Side-chain swaps in a minibinder against bacterial nitrogen regulatory protein P-II

This site on P-II mixes exposed hydrophobic side chains with arginines and glutamates, so a binder must cover nonpolar surface while accommodating the neighbouring charges. All structures and outcomes here were computed, and none was measured.

Target sequence: MTQLYRKKRIEIIVEAARARAIIEMIEAVGAKGYTIVPNVSGKGNRGIRDEAHLSDVFRNVMIIVVAAEEIVRRIVEQSQPLLENYAGIVVVSDVEVIRDEHF

Starting 92-residue binder: SRKQAQKLFVYTIYNRGYQDVYSLLVKEGISEKNPKLVEFKKLLEKNEKLIKKMENGEGDFGELADQMDESADKLEALEKELMKEVAEIRAQ

Backbone model:
């Protein structure tokens, strides 16, 4: 039976303008990699930008990281100030992976 | 290199995002002749040229990336100032 390793998966849906800052933070906390899904559409909380009545125009991306729990916890903590006053969704889930050293 | 391609992809996404910010600022009543918004637009146009050079392998990637990072810092600072002006407009 293939051995599986427990990790966390964090998904961040954010405006494209915020992607660089989020990715730089992900790298700084020590995540070994990330995946970007471009052209993500949806409706969500936009904070100050929603007050400006452009909530459905912004192009979004989804950034995915699979990593150890401690790394994901740091990403959650450090993403909050980066997403303050901006539309964004942060979702964390439990996953199992087949190659521990990649995450 | 693969790391350069990934960084270029991030810059492309970033600049697209800031084109949306420009559209927001105009729609919320910032004049296209506002000096801060004029500079904002010039930075976006400069970024498009830098991105095209990176795509084509023209010049030194590291120097172009440094110029992109410098431009990004200026855009973010301008965004903060212009959003204060949007808030002032909305309070009227």

Binder helix 1 initially laid F9 and I13 against target I36, and V21 and L24 against target F58, while binder D20 paired with target R59. Acidic residues on helix 3 reached target R20 and R49. Each trial was compared with the baseline, the best design up to that point, and only swaps from superior designs were carried forward.

Trial 1. E28T left the score essentially unchanged. The helix 1 glutamate had rested on target A52, whereas threonine found no lasting partner, suggesting that this contact mattered little.

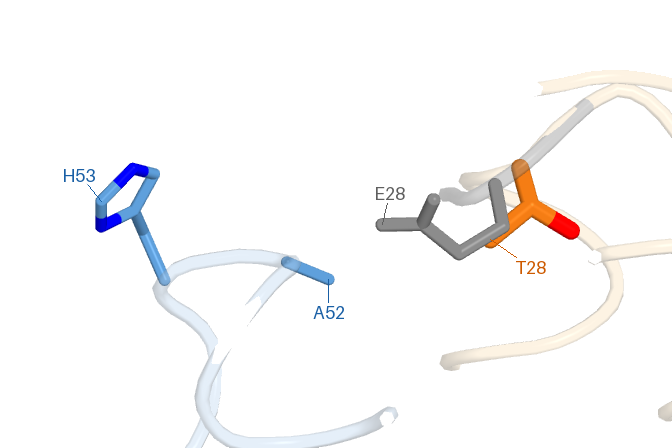
E28T near target A52 and H53, with the old side chain gray, the new one orange and target residues blue. These views use one predicted model apiece and draw its polar contacts as dashes; the text counts only contacts that most of the models share.

Trial 2. Y14D, R16E and V21I together gave a predicted loss. The original helix 1 residues had lain against target R20, R59 and F58, respectively. The variant could not be placed reliably, so acids facing arginines apparently did not suffice, although no single swap could be blamed.

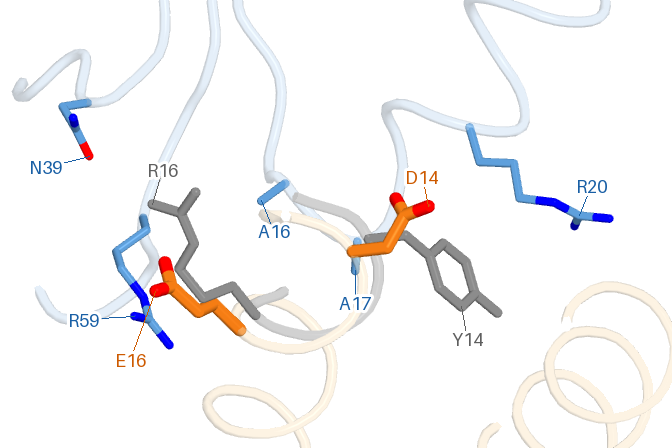
Y14D and R16E overlaid on the earlier pose, near target R20 and R59.

Trial 3. E28N scored about level with the baseline. Contact with target A52 gave way to a glancing approach to target L54, again suggesting that the glutamate was dispensable.

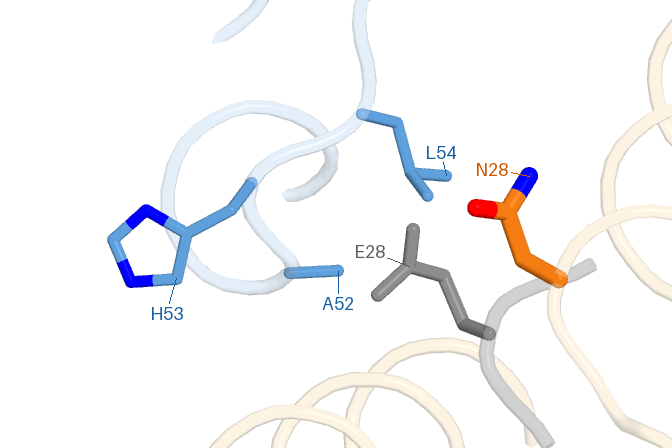
E28N beside target A52, H53 and L54.

Trial 4. The combination of F9I, I13P and D20E was inferior by the score. Binder F9 and I13 had covered target I36, and D20 had paired with target R59. No dependable binding arrangement emerged. Proline may have distorted helix 1, but its effect was not isolated.

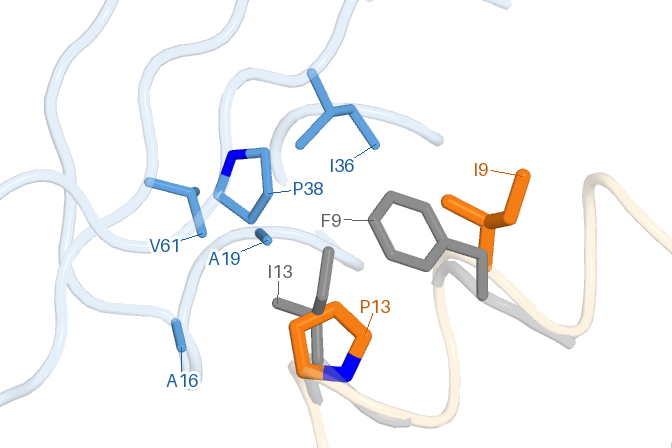
I13P and F9I overlaid on the earlier pose, near target A16, I36 and V61.

Trial 5. D20I alone produced a predicted loss. Aspartate had touched target F58 and held target R59 through a salt bridge and a hydrogen bond to its backbone. An isoleucine side chain can form neither polar link, which plausibly explained the variant's uncertain placement.

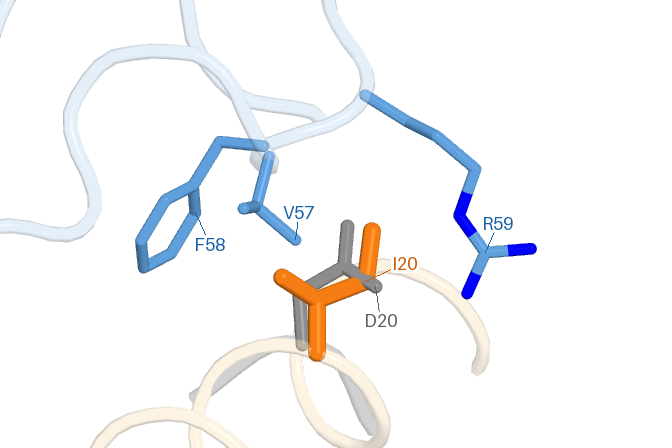
D20I overlaid on the earlier pose, near target V57, F58 and R59.

Trial 6. With D20Y, the design was inferior by the score. The complex was poorly defined, suggesting that a ring near target F58 could not replace the carboxylate facing target R59.

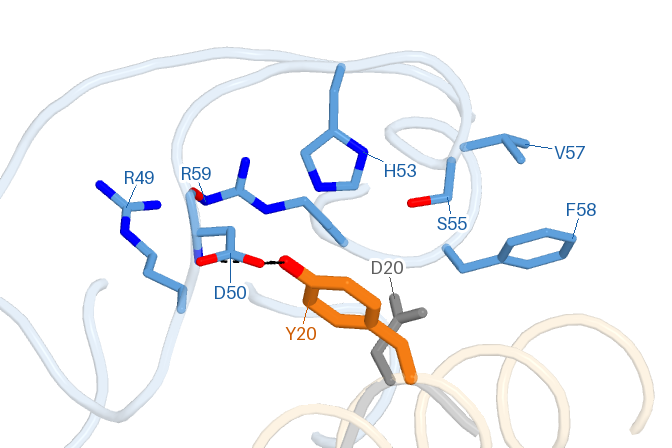
D20Y among target residues including R49, F58 and R59.

Trial 7. E79A, on helix 3, brought a predicted loss. It removed the acid that had paired with target R49, and the binder's position became uncertain. That salt bridge probably helped secure this helix.

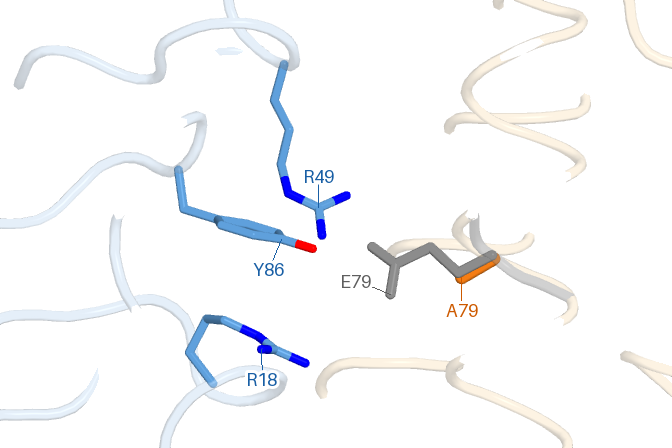
E79A overlaid on the earlier pose, near target R18, R49 and Y86.

Trial 8. Q6I, G17Y and M83W were jointly inferior by the score. Binder Q6 had contacted target Y34, G17 had grazed target A16 and A17, and M83 had lacked a regular partner. Tyrosine may have crowded the space left by glycine, but no reliable complex was available to show this.

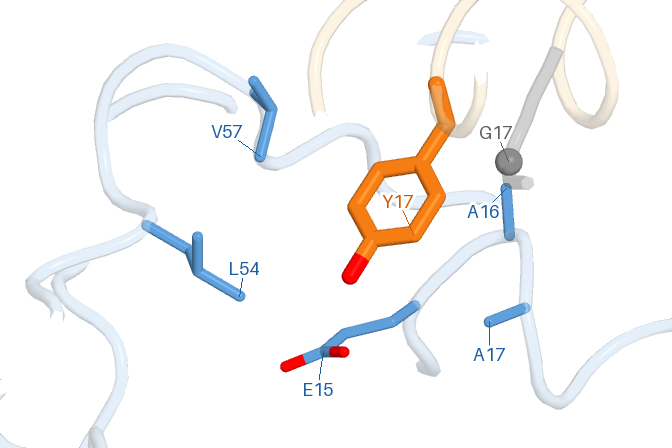
G17Y near target E15, A16 and A17.

Trial 9. A72F yielded a predicted gain and entered the baseline. On helix 3, alanine had scarcely reached target R20, whereas phenylalanine lay against it, plausibly because an aromatic face suits arginine's flat, charged group. Binder Y14 also gained target A19 and I23, while binder V10 lost target R20 and I23.

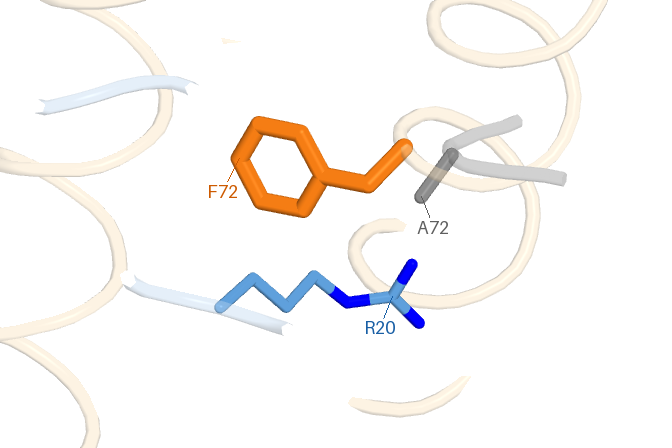
A72F beside target R20.

Trial 10. Y14L, L24Y and E28Y together were superior by the score and were carried forward. Binder L14 kept target A19 and R20, while target I23 passed to binder V10. Y24 retained target F58 and added target R49, including a hydrogen bond to its backbone, and Y28 reached target L54. Broader aromatic coverage may have helped, though the contributions were not separated.

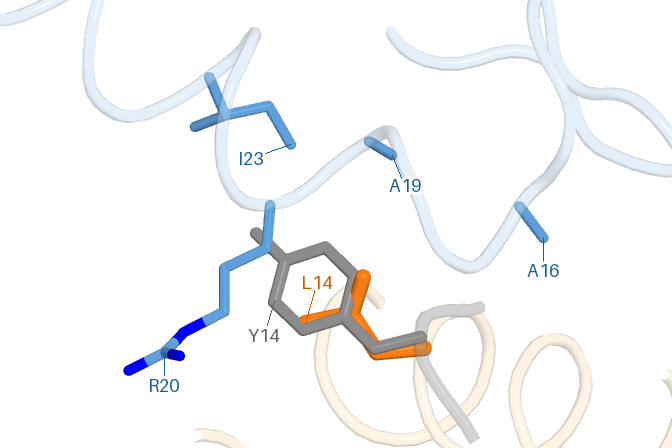
Y14L near target A19, R20 and I23.

Trial 11. G17K, D73Y and E79D caused a large predicted loss. Binder D73 had formed a salt bridge with target R20, and E79 with target R18 and R49. Removing one acid, shortening the other or crowding position 17 could each have left the binder without a trustworthy placement.

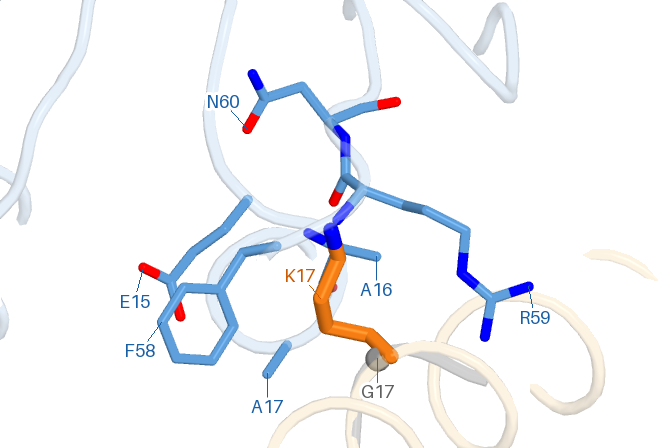
G17K overlaid on the earlier pose, near target A16, A17 and F58.

Trial 12. The variant carrying G17W, D20Q and Y24E was far inferior by the score. Its binding geometry was unresolved. The swaps added bulk beside target A16 and A17, neutralized the partner of target R59 and removed the ring on target R49 and F58, any of which might have hurt.

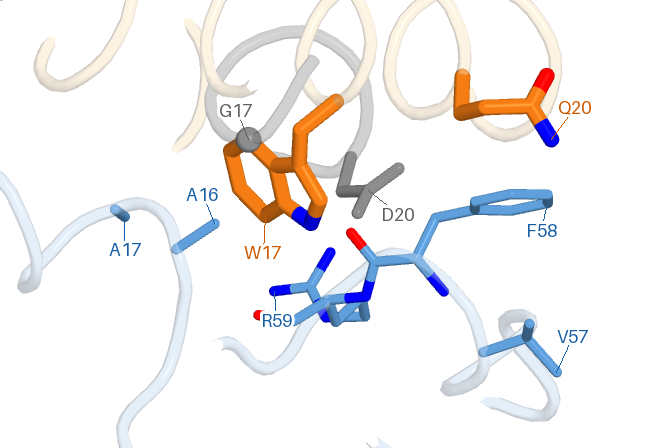
G17W and D20Q near target A16, A17, F58 and R59.

Trial 13. R16K, F72I and E79R led to a predicted loss. Binder K16 still touched target R59 but lacked the backbone hydrogen bond, and I72 stayed on target R20. R79 hydrogen-bonded to target Y86, yet gave up the salt bridges to target R18 and R49 and put positive charge near the former. This reversal was a plausible but unisolated cause.

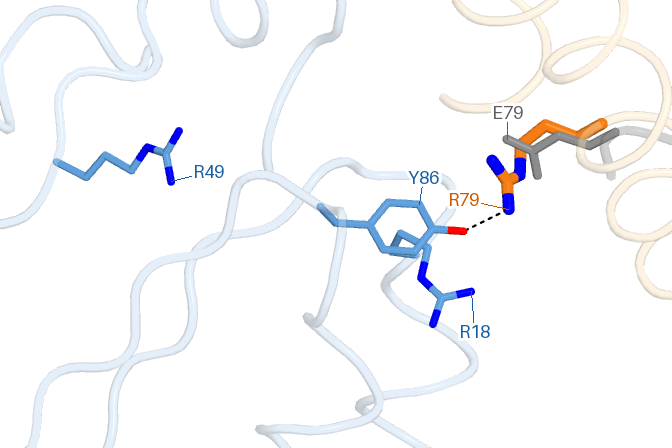
E79R near target R18, R49 and Y86.

Trial 14. Combining Y18S, V21D and D69E gave a large predicted loss. Binder Y18 had covered target A17, V21 had skimmed target F58, and D69 had made a backbone hydrogen bond to target R20. With no credible model of the complex, the cost of losing nonpolar surface on helix 1 remained a conjecture.

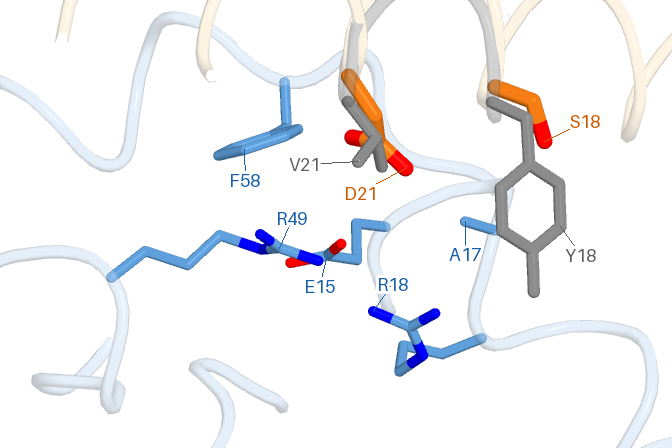
V21D and Y18S overlaid on the earlier pose, near target A17, R49 and F58.

Trial 15. D20E by itself was far inferior by the score. Glutamate preserved the contact with target F58 and the salt bridge to target R59, but not the hydrogen bond to that arginine's backbone. Binder R16 also lost its backbone hydrogen bond to target R59. Charge alone thus seemed insufficient, with one extra methylene enough to upset the local geometry.

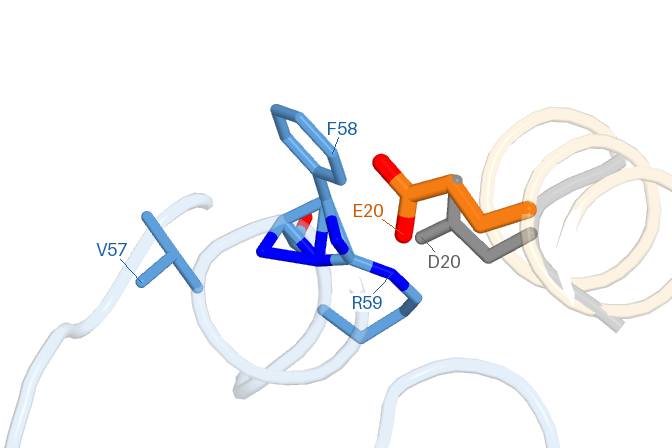
D20E beside target V57, F58 and R59.

Trial 16. R16K, Y24I and Y28M amounted to a predicted loss. Binder K16 and M28 kept their predecessors' contacts. I24 settled against target L54, V57 and F58 but no longer touched or hydrogen-bonded to target R49, making it the likeliest, though unproven, contributor.

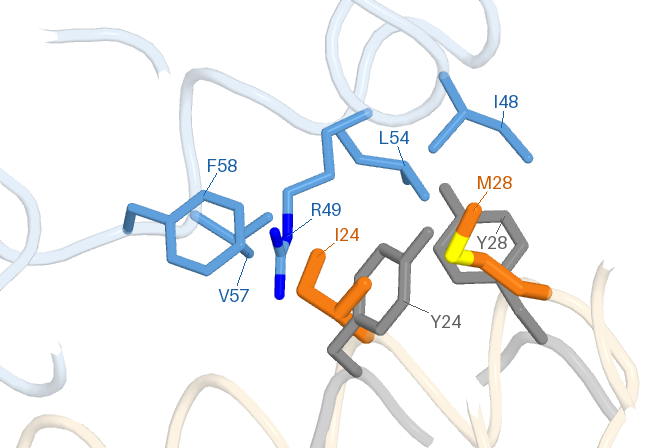
Y24I and Y28M near target R49, L54, V57 and F58.

Trial 17. L14S, Y24W and E76R delivered a predicted gain and joined the baseline. Binder S14 exchanged nonpolar contacts for a hydrogen bond to the backbone of target R20. W24 kept tyrosine's interactions, as an indole can also donate a hydrogen bond, and extended onto target I48 and L54. Whereas E76 had only brushed target R20, R76 lay against and hydrogen-bonded to target Y86, despite the like charge of nearby target R18. Any of the three may have contributed.

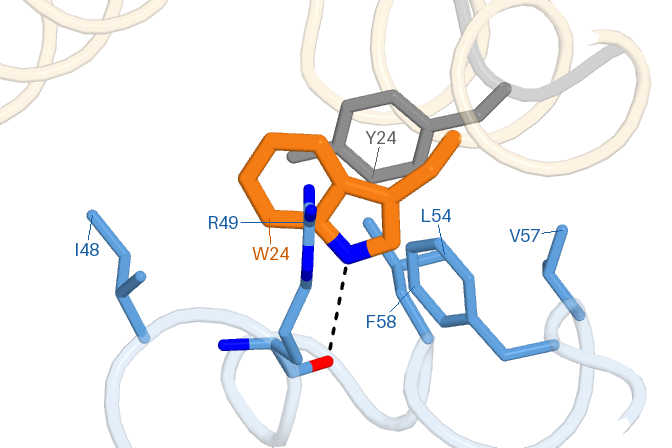
Y24W near target I48, R49, L54 and F58.

Trial 18. With I13T, R16G and R76G, the design was far inferior by the score. Binder I13 had covered target A16 and I36, R16 had engaged target R59, and R76 had met target Y86. No convincing complex was obtained. The swaps may have both reduced contact surface and loosened the helices, as glycine often does.

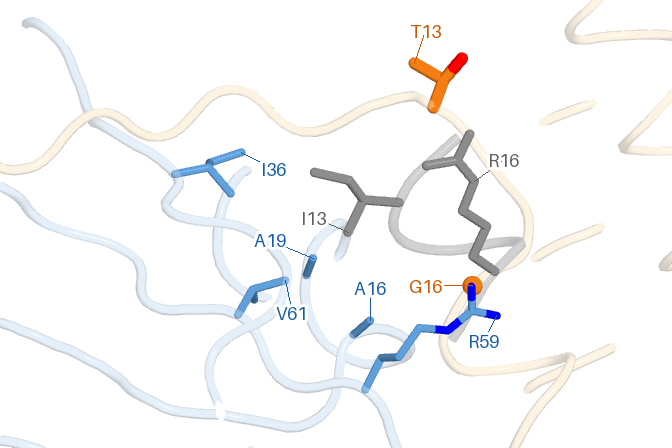
I13T and R16G overlaid on the earlier pose, near target A16, I36 and R59.

The best design came from trial 17. It differed from the start by Y14S, L24W, E28Y, A72F and E76R, was far superior to it by the score, and had a confidently predicted interface.

Final sequence: SRKQAQKLFVYTISNRGYQDVYSWLVKYGISEKNPKLVEFKKLLEKNEKLIKKMENGEGDFGELADQMDESFDKLRALEKELMKEVAEIRAQ

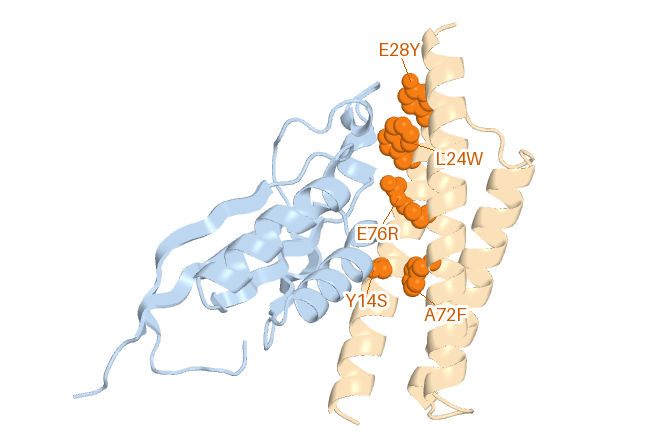
The final complex, with the target pale blue, the binder pale orange and side chains that differ from the start as orange spheres.

The predictions favored a binder that met the target's arginines with well-placed acids and rings. Single swaps supported aspartate at binder position 20 for target R59, glutamate at 79 for target R49, and phenylalanine at 72 for target R20. Grouped swaps pointed less directly to a hydrogen-bonding aromatic at binder position 24, covering target I48, R49, L54 and F58, and to tyrosine at 28 against target L54. Binder S14 and R76 added hydrogen bonds in the best design, while F9 and I13 supplied hydrophobic cover for target I36.

The predictions disfavored replacing binder D20, even with glutamate, and removing the acid at 79. Bulk at binder position 17 and new prolines or glycines in the contacting helices also appeared best avoided, although these were tested only alongside other swaps.